Side-chain replacements in a nanobody against a Burkholderiales lipoprotein

Target, a lipoprotein with the Yx(FWY)xxD motif, or possibly one domain of it: MKQSTFAAAFALSFFAAVAAQAQPVMRDGVLADAAGRTLYTFDKDAPGKSNCTGGCLAAWPAYIAKADAAATGEFGLIADTRQWTMNGKPLYYYGGDAKPGDRSGDGQGGVWHAVTSRPVANARPTAKPGGPNPDY

Starting nanobody, numbered sequentially along the chain: QVQLVESGGGLVQAGGSLRLSCAASGSIGDNNVMGWYRQAPGKQRELVAAISNLGLILYADSVKGRFTISRDNAKNTVYLQMNSLKPGDTAVYYCNLELFENSGMRDYWGQGTQVTVSS

Predicted structure:
């Protein structure tokens, strides 16, 4: 009987691919997507509820989970939109960022913030005191 | 104090085209979104299309491929080219401006212009 040799290798490849792409990651001191695009929170949001709707999303696109992504740890999903949250705060891109690592949305309107790493240990690099490069 | 002046609505047969314009008077700064919402009788107002001052565009799924939004930043004017119009596009169309300021966002709305698509 011949029915045992091919199943194991297929399963391992599947699990690794799904886990690696499910959630935001910390990159260079800010929360980002897998490509390194900076993610932001909006102070006018309520826990688990986006108040950046309609035309606001043209400037601040929602960070939407893949269809098979699941909440994990501090990252949740808004039920109807599948927008990622961190500690209940909805996550967005900024459309003015031109490339991975850009953070030109930080401080916009006084209500938009890049998500920096939480204090964990004194070895964690922080962005130097507010990199002085706004849009000008 | 910003004012929005809309124009270009009207009656058109299904399959036809219209172009809406909306000019903002006053200073609107360098961080804003202009766009169009619509409201049919008995329905909630919904986004149609929006464009940031940087040219970033968002469309409602129902209008993708048929409508084109553009803006002229020198004139503070947004345009909506509406092609392949359907009876379901019948609504009052409202121009919208969102400004992003240090204290948050401010919304400004036009008076609305009627678009009627006859079958």
């Amino acid at each position: 009987m011949k029915q045992s040799t091919f199943a194991a290798a297929f399963a391992l490849s599947f699990f690794a691919a799904v886990a690696a792409q499910a959630q935001p990651v910390m990159r260079d001191g800010v929360l980002a997507d897998a490509a390194g695009r900076t993610l932001y929170t909006f102070d006018k949001d309520a826990p688990g509820k986006s108040n950046c709707t309609g035309g606001c999303l043209a400037a601040w696109p929602a960070y939407i989970a893949k269809a098979d992504a699941a909440a994990t740890g501090e990252f949740g999903l808004i039920a109807d939109t599948r927008q990622w949250t961190m500690n209940g705060k909805p996550l967005y891109y900024y459309g003015g960022d031109a490339k991975p690592g850009d953070r030109s949305g930080d401080g916009q309107g006084g209500v938009w913030h890049a998500v920096t790493s939480r204090p964990v240990a004194n070895a964690r690099p922080t962005a130097k005191p507010g990199g002085p490069n706004p849009d000008y | 104090q910003v004012q929005l002046v809309e124009s270009g609505g009207g009656l058109v047969q299904a399959g036809g085209s219209l172009r809406l314009s909306c000019a903002a008077s006053g200073s609107i700064g360098d961080n804003n979104v202009m766009g169009w919402y619509r409201q049919a009788p008995g329905k909630q107002r919904e986004l149609v299309a929006a464009i940031s001052n940087l040219g970033l565009i968002l469309y409602a799924d129902s209008v993708k491929g048929r409508f084109t939004i553009s803006r002229d930043n020198a004139k503070n004017t947004v345009y909506l080219q509406m092609n392949s119009l359907k009876p379901g596009d019948t609504a009052v169309y409202y121009c919208n401006l969102e400004l992003f300021e240090n204290s948050g966002m401010r919304d400004y709305w036009g008076q609305g212009t009627q678009v009627t698509v006859s079958s």

Nothing here is measured in the laboratory; every structure and every outcome is a computed prediction.

(1) The starting nanobody serves as the first template, the best design so far. The first mutant changes L to Y at position 58, in CDR2, where the leucine rests against target helix residues L57 and A58. It seems from the prediction that tyrosine here is unfavorable to binding. The complex cannot be placed reliably, so no new contacts can be read. A rigid ring with a polar tip may fit this nonpolar patch poorly.

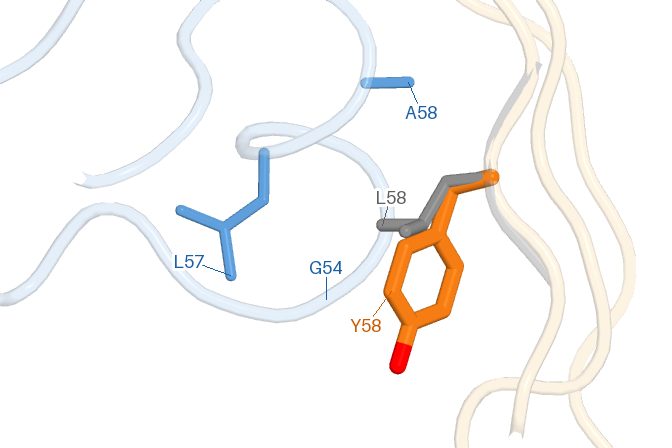
L to Y at binder position 58 near target G54, L57 and A58, with the old side chain gray, the new one orange and the target blue. Each close-up shows one of several predicted models, with close polar atoms joined by dashes; the text counts only contacts that most of the models share.

(2) The next replacement is E to R at position 98, in CDR3. The glutamate lies against target C56 and hydrogen-bonds to its backbone. Against the target, the arginine form is predicted to perform worse than the template, and its docking is uncertain. Backbone amides at the start of a helix often welcome an acidic acceptor, a role that a longer, positive side chain probably cannot fill.

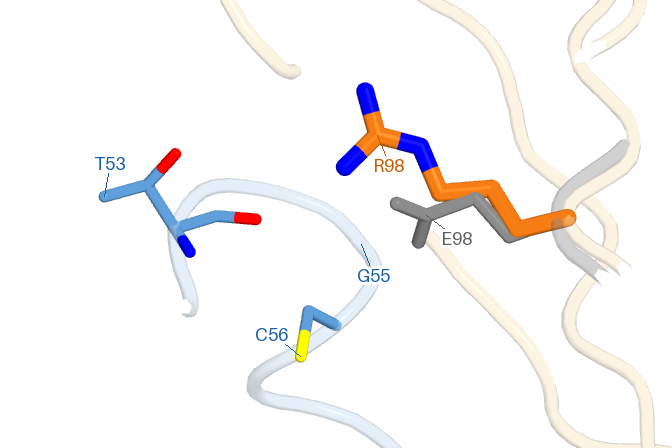
E to R at binder position 98, with target T53, G55 and C56.

(3) This mutant combines L to A at position 58 with S to M at position 103, in CDR3. The leucine covers target L57 and A58, while the serine has no lasting partner. Against the template, the pair likely loses on binding. No dependable arrangement emerges. Alanine would leave much of the nonpolar patch uncovered, although the methionine may also contribute.

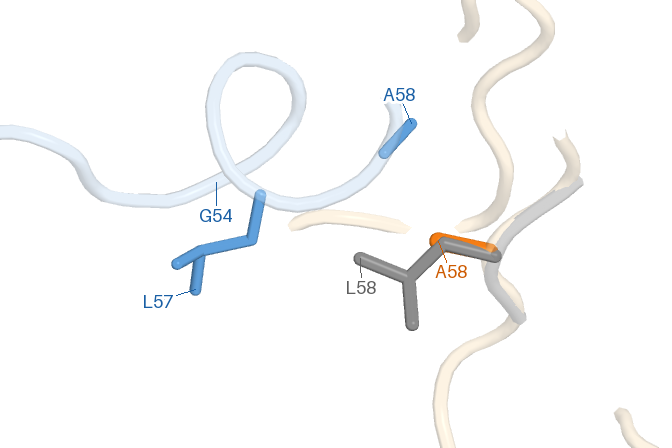
L to A at binder position 58, with target G54, L57 and A58.

(4) V to N at position 33 alters a CDR1 residue that sits against target G55. The prediction: a worse binder, with no well-defined position on the target. Glycine exposes a flat stretch of helix that plausibly suits a compact nonpolar neighbor, whereas an amide would shed water there and might find no hydrogen bond in return.

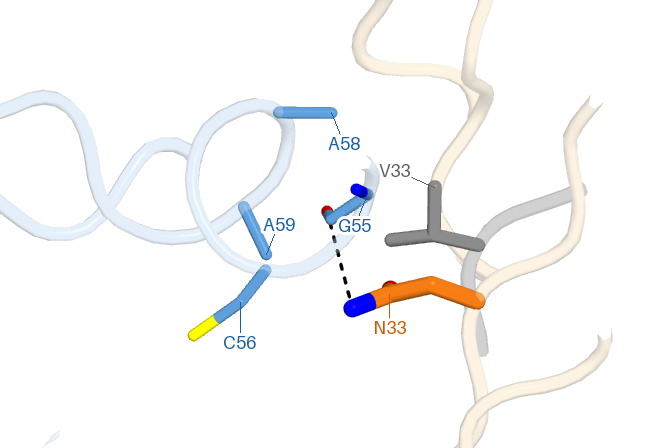
V to N at binder position 33, with target G55, C56, A58 and A59.

(5) Here A to W at position 50, in CDR2, accompanies F to M at position 100, in CDR3. The alanine only grazes target G55 and A58, and the phenylalanine presses on target C56 and W60. The model estimates that these replacements diminish binding, and it leaves the complex unresolved. Tryptophan may crowd the helix, and methionine gives up a flat aromatic face, but the two effects cannot be separated.

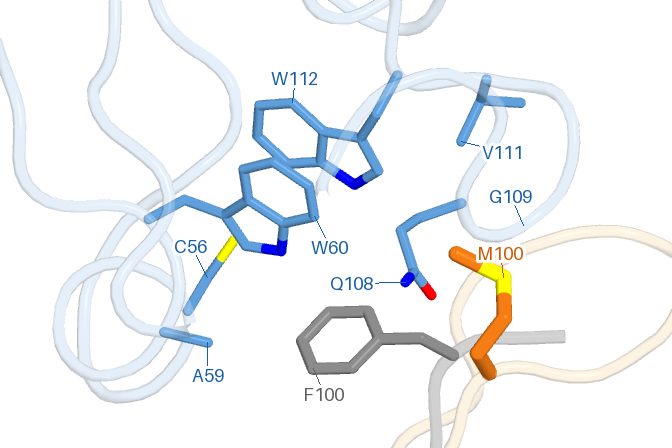
F to M at binder position 100, with target residues including C56, W60, V111 and W112.

(6) Two CDR2 leucines change together, L to P at position 54 and L to G at position 58. The first brushes target Y94 and G96, and the second lies on target L57 and A58. This variant is predicted to engage the target less strongly than the template does. Its contacts are too uncertain to describe. Glycine removes the side chain at position 58 altogether and proline may distort the loop, so either could be responsible.

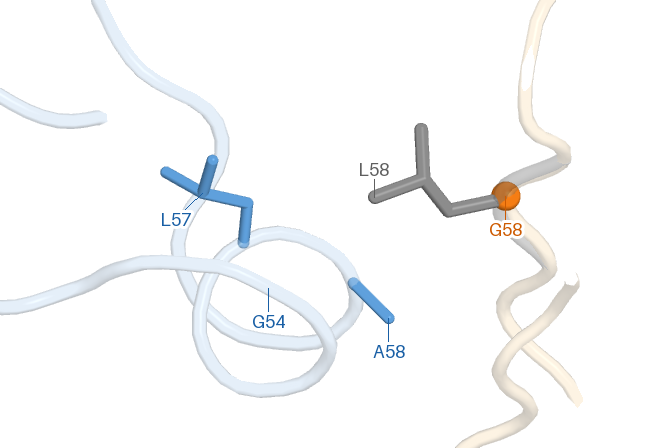
L to G at binder position 58, with target G54, L57 and A58.

(7) The next mutant carries F to Y at position 100 and S to N at position 103. The phenylalanine meets target C56 and W60, and the serine makes no persistent contact. In the prediction, the pair seems unfavorable to binding, and no trustworthy geometry results. The added hydroxyl may be hard to accommodate among nonpolar neighbors, though the asparagine could equally disturb CDR3.

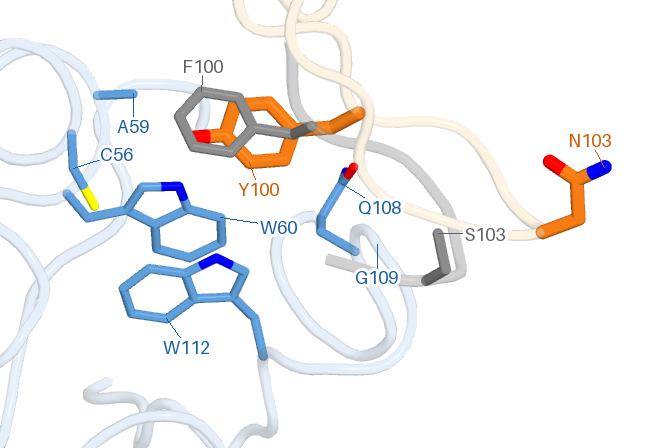
F to Y at binder position 100 and S to N at position 103, with target residues including C56, W60, G109 and W112.

(8) L to N at position 56, in CDR2, is paired with E to Q at position 101, in CDR3. The leucine leans on target G95, and the glutamate just reaches target G109. Against the target, this form is predicted to perform far better than the template, and it becomes the new template. Binder N56 keeps the packing on target G95 and adds a hydrogen bond to its backbone. Binder Q101 remains marginal, while the backbone of binder S103 now bonds to target K44. An amide probably suits the exposed loop backbone better than leucine does, but removing the charge at position 101 may share the credit.

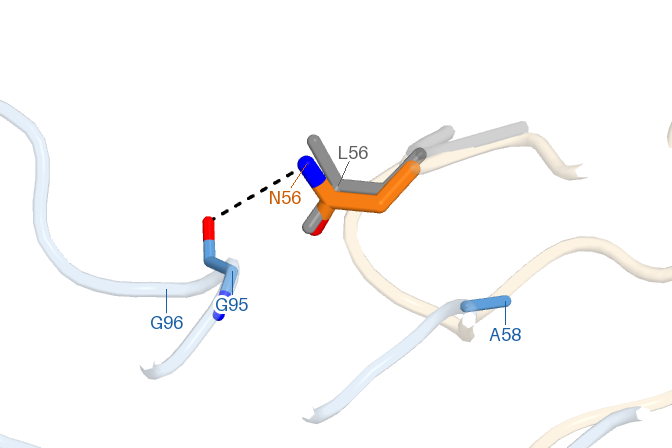
L to N at binder position 56, with target A58, G95 and G96.

(9) This mutant introduces N to R at position 56 and S to G at position 103. The asparagine bonds to target G95, and the serine's backbone bonds to target K44. Against the template, the pair likely wins on binding, and both replacements are carried forward. Binder R56 turns to the helix, hydrogen-bonding to the backbone of target L57 and A58 and lying along target A58 and P61. Binder G103 retains the bond to target K44 and adds a backbone-to-backbone bond with target G109. Binder F100 trades target A59 for F42 and W112, binder N31 gains packing on target Q108, and binder M105 leaves target C56. Arginine may satisfy free carbonyls near the helix end while glycine lets CDR3 settle closer, though neither is tested alone.

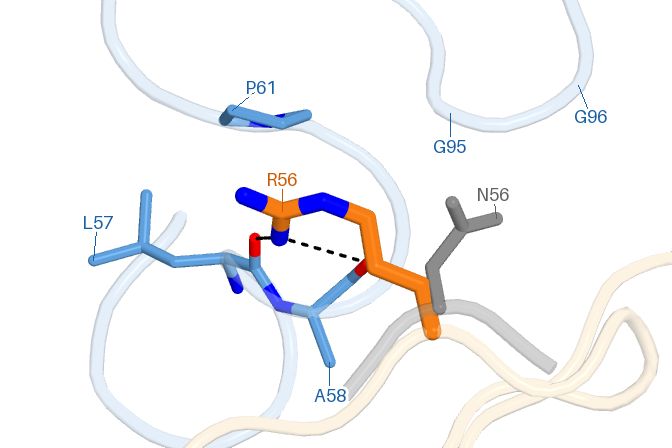
N to R at binder position 56, with target L57, A58, P61, G95 and G96.

(10) S to Y at position 52 changes a CDR2 residue that nestles against target A59. The expected result: a far worse binder, for which no credible complex is found. If serine already fills the narrow space beside the helix, a tyrosine ring would force the two surfaces apart.

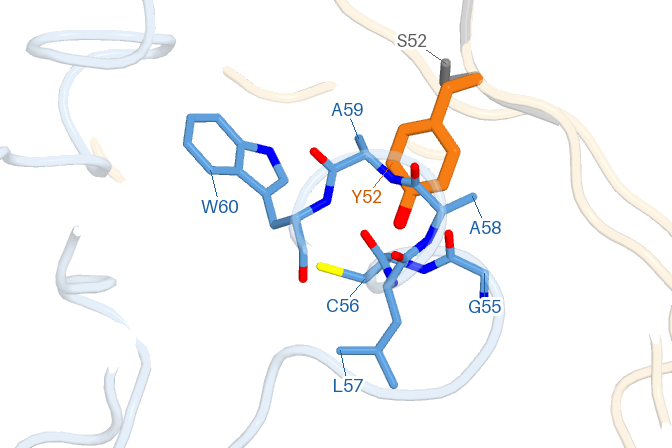
S to Y at binder position 52, with target residues G55 through W60.

(11) The next replacement is G to E at position 104, in CDR3, where the glycine lies at the fringe of target K44, G109 and V111. The model estimates that it boosts binding, and this mutant becomes the template. Binder E104 forms a salt bridge with target K44, and binder N102 gains a backbone-to-backbone hydrogen bond with target G109. Pairing opposite charges probably anchors the loop, which may also favor the added backbone bond.

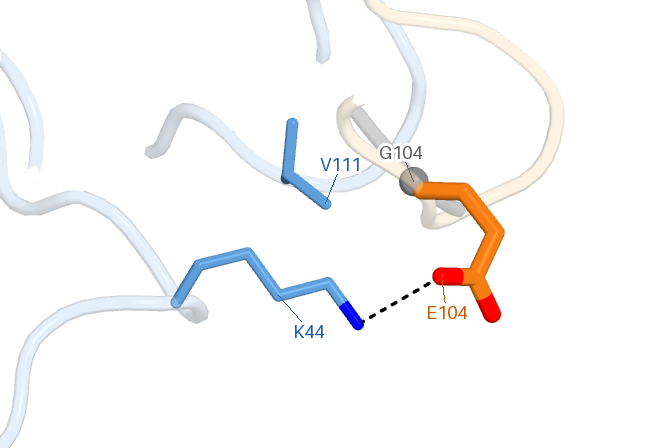
G to E at binder position 104, with target K44 and V111.

(12) L to I at position 58 comes with L to Y at position 99, in CDR3. Binder L58 contacts target L57 and A58, whereas binder L99 has no regular partner. The variant is predicted to engage the target about as strongly as the template does, and it is not adopted. Isoleucine keeps both contacts, and the tyrosine finds no steady one. Binder N31 gains a hydrogen bond to target Y94, while packing is lost between binder A50, F100 and M105 and target G55, W60 and F42, respectively. These shifts may roughly cancel.

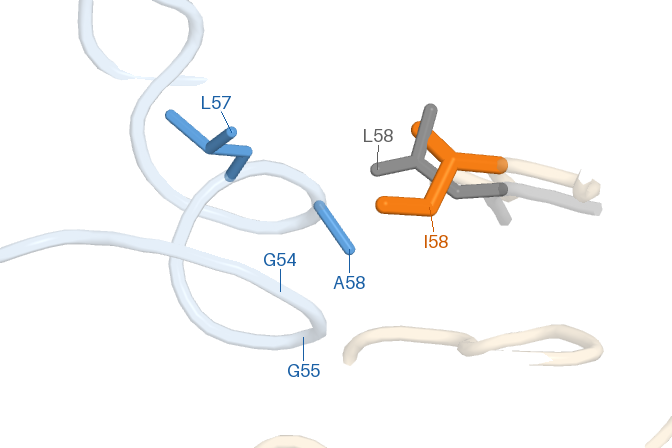
L to I at binder position 58, with target G54, G55, L57 and A58.

(13) This mutant joins D to R at position 30, in CDR1, to L to I at position 58. The aspartate has no stable contact with the target, and the leucine rests on target L57 and A58. The pair seems inconsequential for predicted binding, so the template stands. Isoleucine covers the same patch, and the arginine remains unengaged, which probably explains why reversing the charge matters so little.

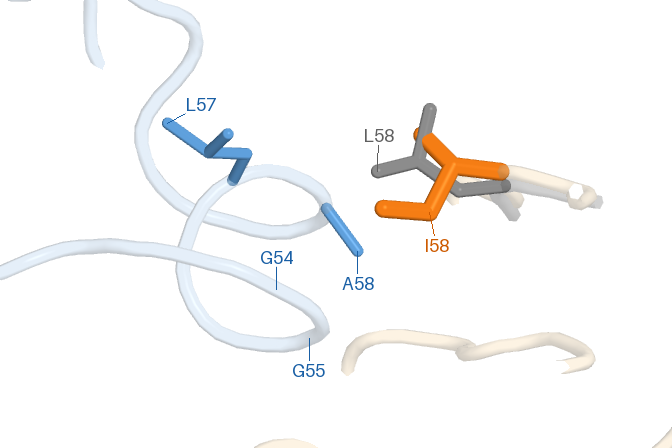
L to I at binder position 58, beside target G54, G55, L57 and A58.

(14) L to I at position 58 is now made alone, again replacing the leucine on target L57 and A58. Against the target, the isoleucine form is predicted to perform on a par with the template, which is retained. Both contacts persist, suggesting that an aliphatic side chain of this size matters more than where it branches.

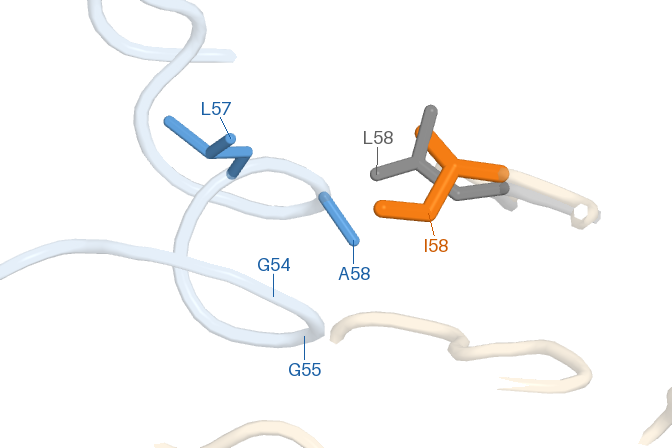
L to I at binder position 58, with target L57 and A58 and nearby G54 and G55.

(15) G to P at position 29, in CDR1, is combined with Q to A at position 101. The glycine has no consistent target contact, and the glutamine skims target G109. Against the template, the pair likely ties on binding and is not kept. The proline is likewise uninvolved, and the alanine still skims target G109. The glutamine amide therefore appears dispensable, so any benefit at this position in the eighth mutant more plausibly comes from losing the glutamate.

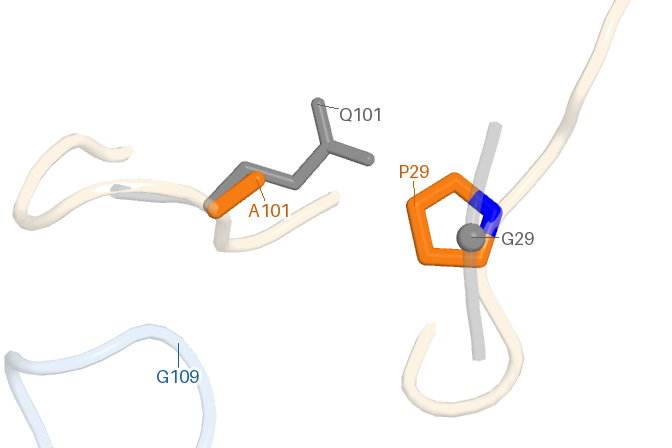
Q to A at binder position 101 and G to P at position 29, with target G109.

(16) L to Y at position 58 is paired with Q to L at position 101. The leucine sits on target L57 and A58, and the glutamine lightly meets target G109. The prediction: a far worse binder, whose orientation on the target is undetermined. Tyrosine alone is unfavorable in the first mutant, making it the likelier cause, although leucine at position 101 may add to the loss.

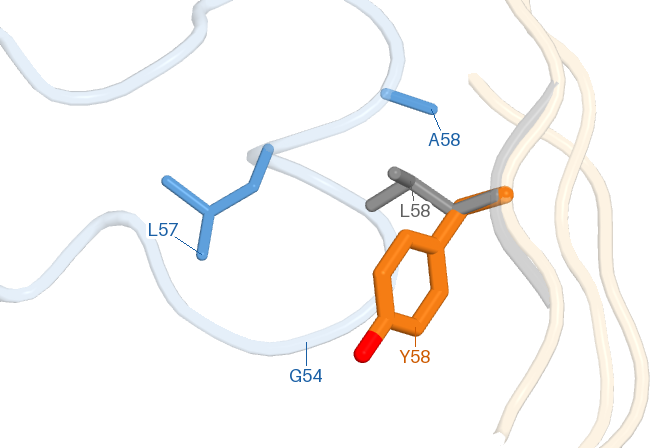
L to Y at binder position 58, beside target G54, L57 and A58.

The best design is the eleventh mutant, which is predicted to bind far better than the start and has a confidently modelled interface. It carries L to R at position 56, E to Q at position 101, S to G at position 103 and G to E at position 104.

Its sequence is: QVQLVESGGGLVQAGGSLRLSCAASGSIGDNNVMGWYRQAPGKQRELVAAISNLGRILYADSVKGRFTISRDNAKNTVYLQMNSLKPGDTAVYYCNLELFQNGEMRDYWGQGTQVTVSS

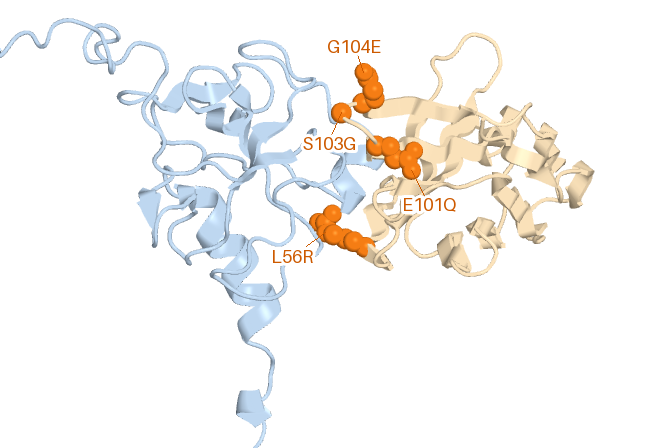
The final complex, with the target pale blue, the binder pale orange and the side chains that differ from the start shown as orange spheres.

The predictions favor a close fit around the target helix from G55 to A59. Compact binder residues line it, with V33 and A50 on target G55 and S52 on target A59, while leucine or isoleucine at position 58 covers target L57 and A58. Binder E98 and framework Y37 hydrogen-bond to the helix backbone, and framework L47 meets target G54. At position 56, both favored mutants carry a polar residue that bonds to target backbone, with arginine in the better one.

Beside the helix, the predictions favor phenylalanine at binder position 100, among target F42, C56, W60, V111 and W112, supported by binder M105 on target F42. Polar contacts complete the site: binder N31 with target Q108, the backbones of binder N102 and G103 with target G109, and binder G103 and an acidic residue at position 104 with target K44. Binder positions 29, 30 and 99 tolerate the replacements tried, and position 101 accepts glutamine or alanine.

The clearest things to avoid, by prediction, are tyrosine at binder position 52 or 58, asparagine at 33 and arginine at 98. Shrinking position 58, enlarging position 50 and replacing F100 also appear unfavorable, although that evidence comes only from paired replacements.